# Fitting an antibody Fv to nitrogen regulatory protein P-II

The target, nitrogen regulatory protein P-II: MQGYKLIAAIVPKGAAGRVMDAAREAGAEGGTILMARGTGVHEARRFFGITISSERELIVILTEQEKREAILDAVVRAGRLDEPARGIAFVLAVEEVTGIVHREEG

The starting Fv: VH: EVKLEESGGGLVQPGGSMKLSCAASGFLSDDLYLDWVRQSPEKGLEWVAEILLSDDSSAIHYAESVKGRFTVSRDDSKSSVYLQMNSLRAEDTGIYYCSGDSYDYWGQGTLVTVSA VL: QVVLTQSPGIMSASPGEKVTITCSASSSVSYMYWFQQKPGTSPKLWIYSTSRLISGVPARFRGSGSGTSYSLTISRMEAEDAATYYCQQANNGLRTFGGGTKLEIK

Backbone model:
């Protein structure tokens, strides 16, 4: 009945399009890209009134469980997200979803 | 399918310069990162440089052994990435590969020989 | 920079034999990558993020380890597994390779 996952990826500014292209190639039907700014402890670099912001893009992909592994792998590899300071990806279980149109491929 | 082809290698004297090309038949816009990797009998595989091919910018990182001597650049109109090598040393001798975003796509390599 | 030391440099294995190749890092790293290279060809990424197999890599391969000690294991050697294997790490985006292990079939 429920088989949906939410894949979230935080990537450098300007990178989300190509990461999303890799996700589509792996089976993602689409996603949403949001502009974001990182404020973690690894992002703090300045004192005395100068802040260097780490602009980021957040990619959100809703997908069926059967496609999750392939899409996550593609996102992680394309963004090098398993390397330090490149970004992060994670997966959330979806408790309930509406607005999805089930269709047959053909 | 994306195919990568390196070119521009050859014989050069120490202190000389050489420019390598990595041309994609297919599409560079599908790759976020491209790497230069070289290989020699003495040192095996050695990473040389990476370039982030984002739509808004390019970030470039170099191996310490080549920093200040090598420069990476891109030309999207030719679907190409370049490696400009200056102040070449005998230690720079090897086969130079370009490799796509996930290391799934490699060119055949181009031989660079630095010898008097 | 992080120096990777592979052991052994050369080894032979009979068909069906378990093979273990080790990669030791001069300082702690977060992930290890493994490449396979056959004579006359370019390297291929084989294992990424320490333990994840690239699509198409036989299930007899396994990657493991953490910190400064990593390994690639083949549960049952096959003739097609004869190749040189390189480990790689990417600390702060600065990549280094091990010296390689040549694995021969006997």
């Amino acid at each position: 009945m429920q088989g949906y996952k939410l894949i979230a990826a935080i990537v450098p500014k300007g990178a989300a399009g190509r990461v999303m292209d890799a996700a589509r190639e792996a089976g993602a039907e689409g996603g949403t890209i949001l502009m974001a700014r990182g404020t973690g402890v690894h992002e703090a670099r300045r004192f005395f009134g100068i802040t260097i912001s780490s602009e980021r893009e957040l990619i959100v992909i809703l997908t069926e469980q059967e496609k999750r592994e392939a899409i996550l792998d593609a996102v992680v590899r394309a963004g090098r997200l398993d390397e330090p300071a490149r970004g992060i990806a994670f997966v959330l279980a979806v408790e309930e979803v509406t607005g999805i149109v089930h269709r047959e491929e053909g | 399918e994306v195919k990568l082809e390196e070119s521009g290698g050859g014989l050069v004297q120490p202190g000389g310069s050489m420019k390598l090309s990595c041309a994609a038949s297919g599409f560079l816009s599908d790759d976020l990162y491209l790497d230069w990797v070289r290989q020699s009998p003495e040192k095996g595989l050695e990473w040389v440089a990476e370039i982030l091919l984002s739509d808004d910018s390019s970030a470039i990182h170099y191996a310490e052994s080549v920093k200040g001597r090598f420069t990476v650049s891109r030309d999207d109109s030719k679907s190409s990435v370049y490696l400009q090598m200056n102040s070449l040393r005998a230690e720079d001798t090897g086969i130079y590969y370009c490799s796509g975003d996930s290391y799934d796509y490699w060119g055949q390599g181009t031989l660079v020989t630095v010898s008097a | 920079q992080v120096v990777l030391t592979q052991s052994p440099g050369i080894m032979s294995a009979s068909p069906g034999e378990k093979v273990t190749i080790t990669c030791s890092a001069s300082s702690s790293v977060s992930y290890m990558y493994w490449f396979q290279q056959k004579p006359g060809t370019s390297p291929k990424l084989w294992i990424y993020s320490t333990s994840r197999l690239i699509s198409g890599v036989p299930a007899r391969f396994r990657g493991s380890g953490s910190g400064t000690s990593y390994s690639l294991t083949i549960s049952r050697m096959e003739a097609e597994d004869a190749a040189t294997y390189y480990c790689q790490q990417a600390n702060n985006g600065l990549r280094t390779f091990g010296g390689g292990t040549k694995l021969e079939i006997k």

Numbering is sequential along each chain. Binder residues carry VH or VL, and all others belong to the target.

The site spans helices and loops rich in charge. VH mainly meets R18, R77, R80 and R86, while VL faces the acidic E69, D73, D82 and E83. All structures and binding effects here, however plausible, are computed rather than measured. Each mutant is made from the template, the best design so far.

## Around the target's arginines

Is the VH Y33I mutant likely to gain or lose affinity? It is predicted to lose a great deal. The tyrosine lies against R80 and R86 and hydrogen-bonds to R86, whereas the mutant cannot be placed reliably. Isoleucine lacks the ring and hydroxyl and branches close to the backbone, any of which might matter.

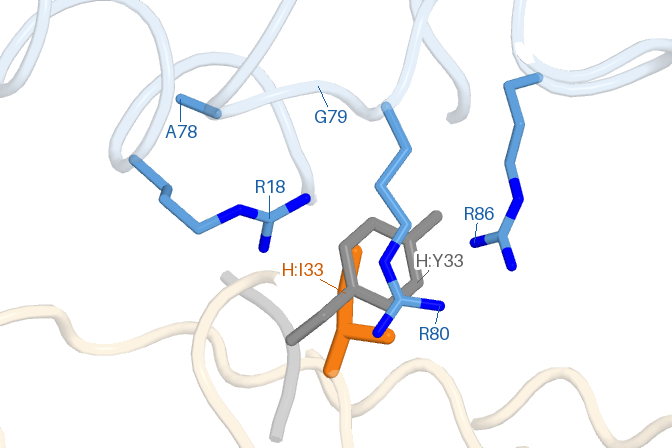
VH Y33I, with the old side chain gray, the new one orange, and target residues including R80 and R86 blue. These views use one predicted model apiece and draw its polar contacts as dashes; the text counts only contacts that most of the models share.

Which binds more tightly, the template or a mutant with VH D55Y and VL R95K? The template, by a wide predicted margin. VH D55 forms a salt bridge with R18 and a backbone hydrogen bond with G14, while VL R95 pairs with E83. The mutant has no dependable binding arrangement. Losing the acid or shortening the basic side chain could be responsible.

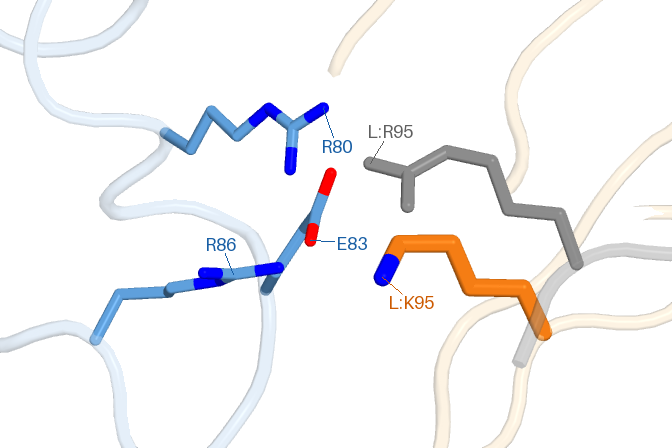
VL R95K with target R80, E83 and R86.

Does VH D31I sacrifice binding strength? No, predicted strength improves, and the change enters the template. Both side chains only graze R18, so direct contacts do not explain the gain. Elsewhere, VH R74 no longer sits near the like-charged R18, although VH E50 approaches the like-charged E83.

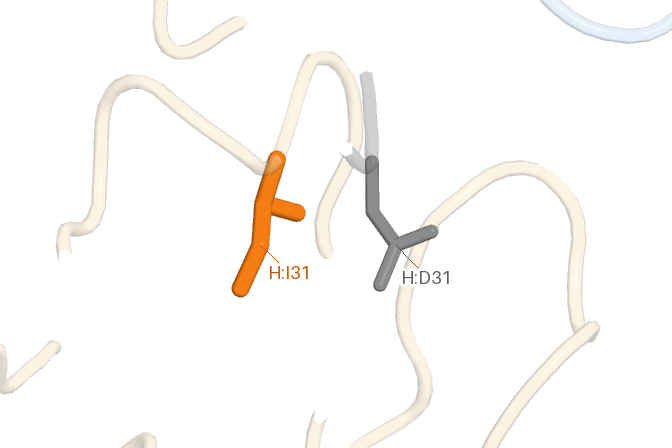
VH D31I, with no target residue near enough to draw.

Do VH D101M and VL G93F together help or hurt? They help predicted binding, and both are kept. Methionine gives up a salt bridge with R18, while phenylalanine rests on A85 and R86, where glycine has no lasting contact. VL Y31 also gains E83, and VL Y33 loses D82. The new aromatic packing may outweigh the losses, but neither change is tested alone.

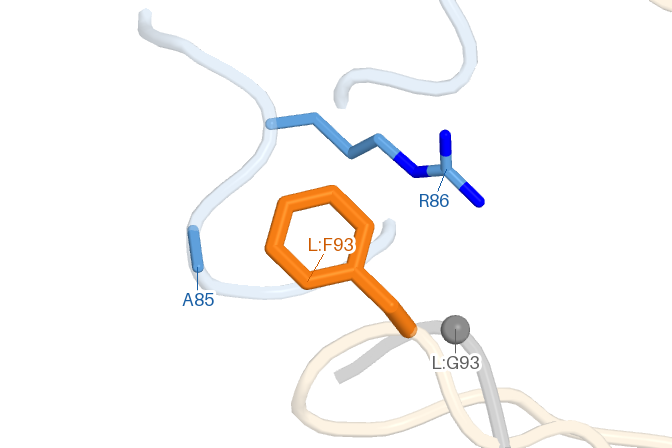
VL G93F with target A85 and R86.

## The helices and neighbouring loops

Does VH L32Y with VL Y48K improve binding? No, predicted binding is far worse. VH L32 nestles against A15 and R18, and VL Y48 lies on D73 and R77, hydrogen-bonding to D73. No trustworthy complex emerges for the mutant. Tyrosine may crowd the leucine's space, or lysine may be repelled by R77.

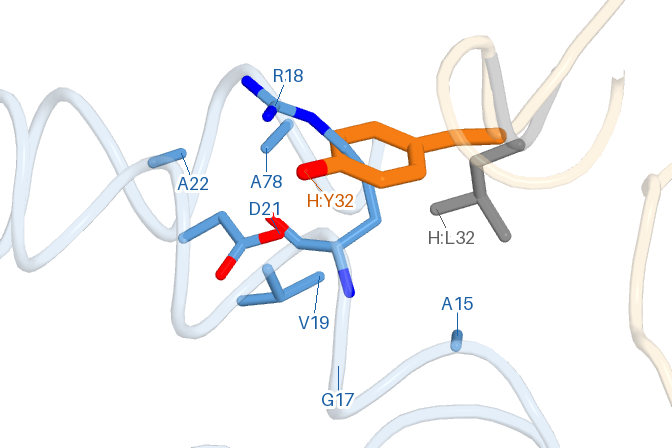
VH L32Y laid onto the template's pose, with target residues including A15, R18 and A22.

If VL Y31T goes in, is the complex more or less stable? It is predicted to be about equally stable, so the template stays. Threonine only brushes D82 and E83, which tyrosine covers. New hydrogen bonds from VL Y33 to both acids may offset this and the contacts lost at E69 and D73.

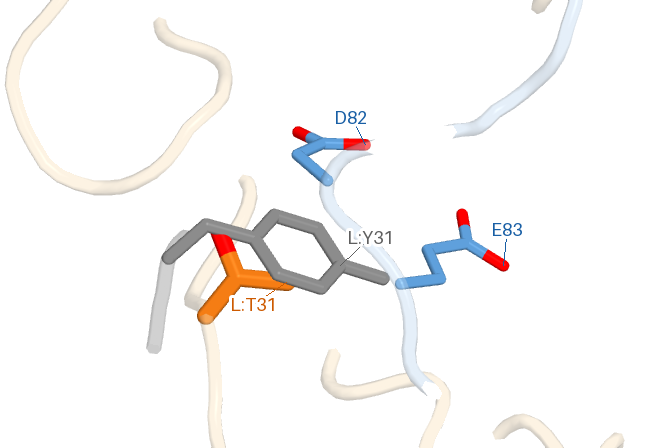
VL Y31T with target D82 and E83.

Is VH S57G likely to raise or lower affinity? Probably neither: predicted affinity holds, and the change is not kept. Neither residue engages the target steadily. Elsewhere, backbone hydrogen bonds to R18 appear while some VL contacts fade.

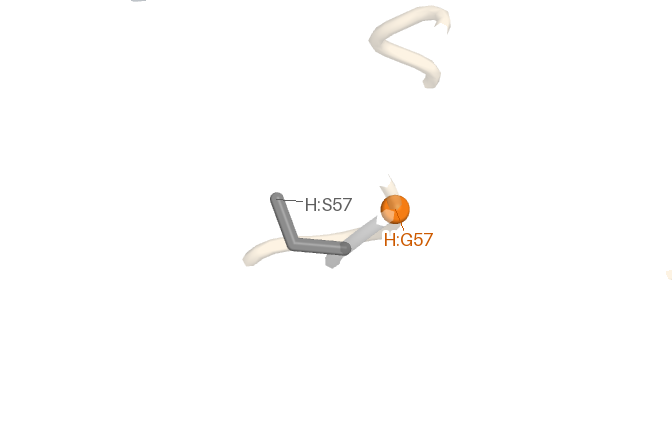
VH S57G, with no target residue near enough to draw.

Compare the VL Y31R mutant with the template: which binds more tightly? Their predicted binding is equivalent, and tyrosine stays. Arginine might seem suited to D82 and E83, yet it merely skims D82 and forms no salt bridge. As with threonine, VL Y33 picks up a hydrogen bond to D82, perhaps compensating.

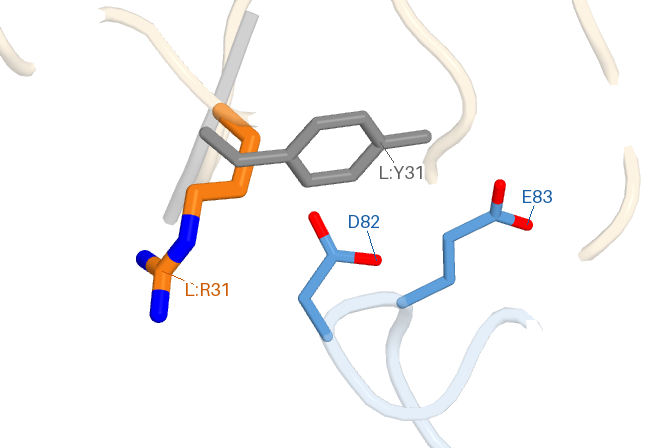
VL Y31R with target D82 and E83.

## The loop from R80 to R86

Do VH L52I and VH M101D sacrifice binding strength? No, predicted strength is preserved, and the template stands. Isoleucine loses leucine's packing against P12, while the restored aspartate bridges to R18 and makes a backbone hydrogen bond to R80. These effects may cancel, or both may be small.

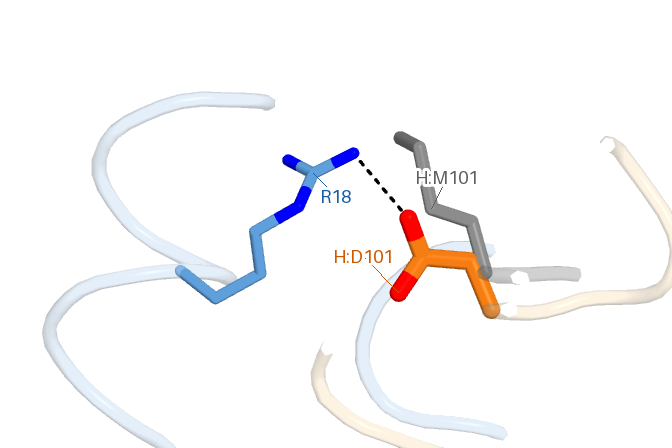
VH M101D with target R18.

Does VH Y33L help or hurt? Neither, in the prediction, so it is not adopted. In this template tyrosine lies against G79 and R80. Leucine retains R80, and VH Y103 joins it there. The ring thus seems dispensable, and isoleucine's earlier loss may reflect its branching, although the templates differ.

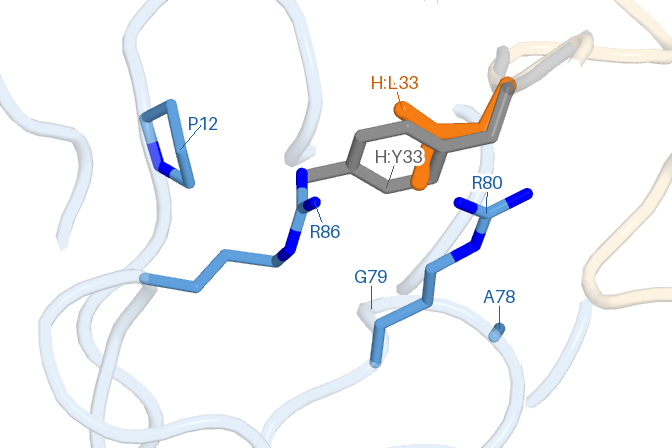
VH Y33L with target residues including G79, R80 and R86.

Does VH D35N with VL Y31N improve binding? No, it makes predicted binding worse. VH N35 loses the salt bridge to R80, and VL N31 trades packing on D82 and E83 for a hydrogen bond to the D82 backbone. Since VL position 31 tolerates threonine and arginine, the missing charge is the likelier cause.

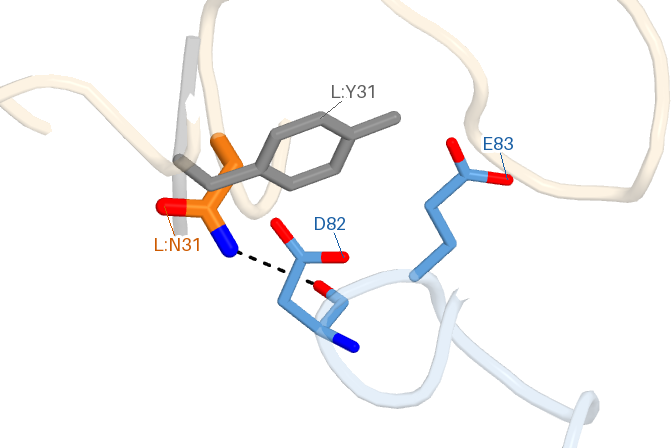
VL Y31N with target D82 and E83.

With VH E50F and VH Y103G, is the complex more or less stable? It is predicted to be far less stable. VH E50 pairs with R80 and R86, whereas VH Y103 hardly reaches R80. The mutant's placement is uncertain. Replacing the acid with a bulky ring plausibly leaves those arginines poorly balanced, though glycine could also loosen CDR-H3.

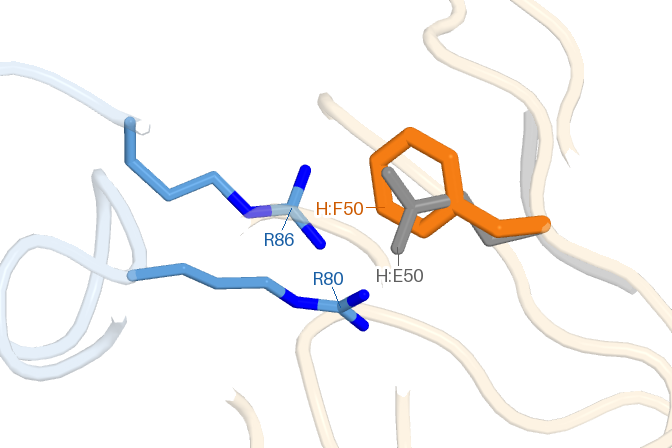
VH E50F laid onto the template's pose, with target R80 and R86.

## The flanks and centre of the site

Is VL R52K likely to gain or lose affinity? Neither is predicted, and arginine stays. Arginine bridges to E69 and D73, while lysine keeps only D73. The link to E69 therefore appears to add little.

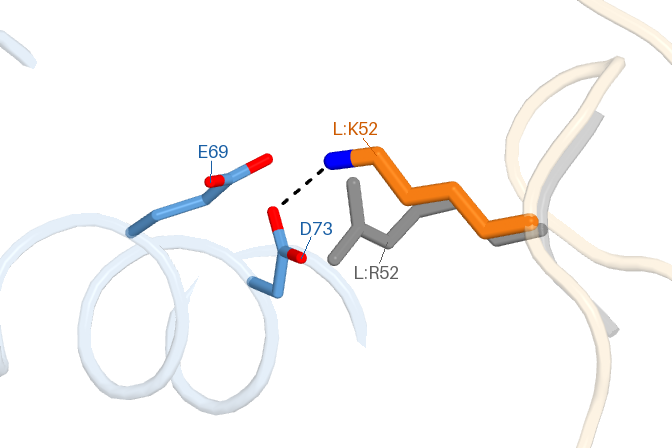
VL R52K with target E69 and D73.

Which binds more tightly, a mutant with VH Y33N and VL I54P or the template? The prediction strongly favors the template. VH Y33 covers G79 and R80, VL I54 just reaches R77, and the mutant yields no reliable structure with the target. Asparagine may be too small and polar to pack as tyrosine or leucine does, or proline may distort CDR-L2.

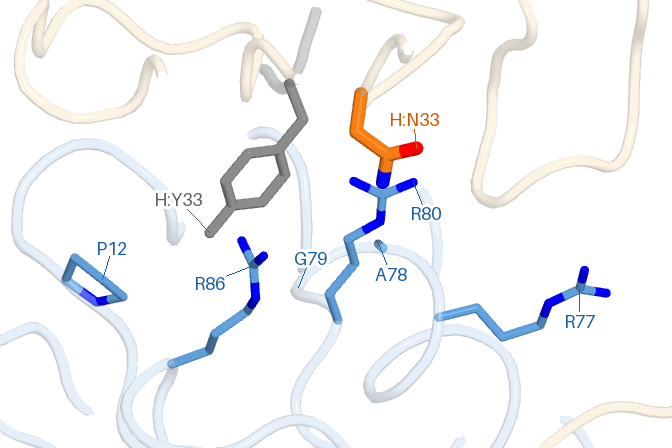
VH Y33N with target residues including G79, R80 and R86.

Do VH E50Q and VL R52A sacrifice binding strength? Yes, predicted strength falls sharply. Glutamine replaces the salt bridges to R80 and R86 with a hydrogen bond to R86, and alanine abandons E69 and D73. Glutamine nearly preserves glutamate's shape, so lost charge pairing is a likely cause, at either position or both.

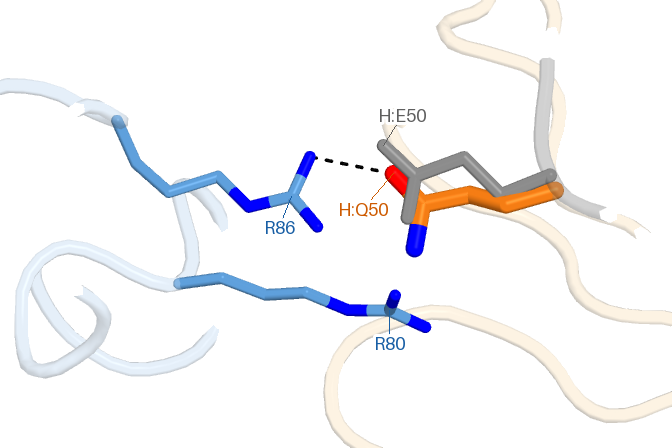
VH E50Q with target R80 and R86.

Do VH D30S and VH S54L help or hurt? They help predicted binding, and both join the template. Aspartate only grazes R18, whereas serine settles against D21 and A22 and hydrogen-bonds to E25. Leucine extends the contact with G14 to A15, and the backbones of VH L28 and VH I31 bond to R18. Removing an acid near acids and adding nonpolar packing could each contribute.

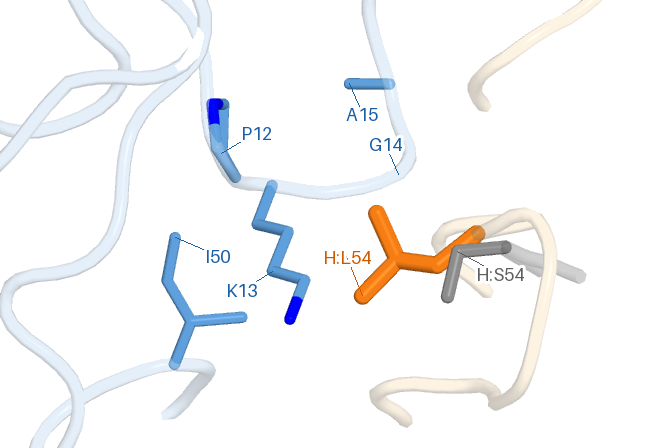
VH S54L with target residues including G14 and A15.

## What the target wants

The best design carries VH D30S, VH D31I, VH S54L, VH D101M and VL G93F, and is predicted to bind far better than the start.

Its sequence: VH: EVKLEESGGGLVQPGGSMKLSCAASGFLSSILYLDWVRQSPEKGLEWVAEILLLDDSSAIHYAESVKGRFTVSRDDSKSSVYLQMNSLRAEDTGIYYCSGMSYDYWGQGTLVTVSA VL: QVVLTQSPGIMSASPGEKVTITCSASSSVSYMYWFQQKPGTSPKLWIYSTSRLISGVPARFRGSGSGTSYSLTISRMEAEDAATYYCQQANNFLRTFGGGTKLEIK

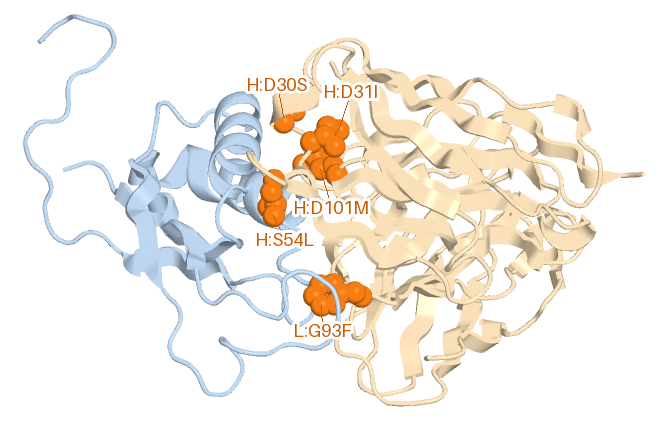
The final complex, with the target pale blue, the binder pale orange and the changed side chains as orange spheres.

The predictions favor a charge-matched centre: acids at VH 35 for R80 and at VH 50 for R80 and R86, with tyrosine or leucine at VH 33 against R80. Arginine or lysine at VL 52 suits D73. The best design also retains the packing of VH L32 and VL Y48, and the salt bridges from VH D104 to R77 and VL R95 to E83.

Around that centre, they favor isoleucine at VH 31 and, on evidence from paired changes, a small neutral polar residue at VH 30, leucine at VH 54 and an aromatic ring at VL 93. VL 31 and VH 57 tolerate the replacements tried.

They argue against isoleucine at VH 33. With less certainty about individual causes, they also disfavor asparagine there, neutralizing the central acids, and placing bulky rings at VH 32, VH 50 or VH 55.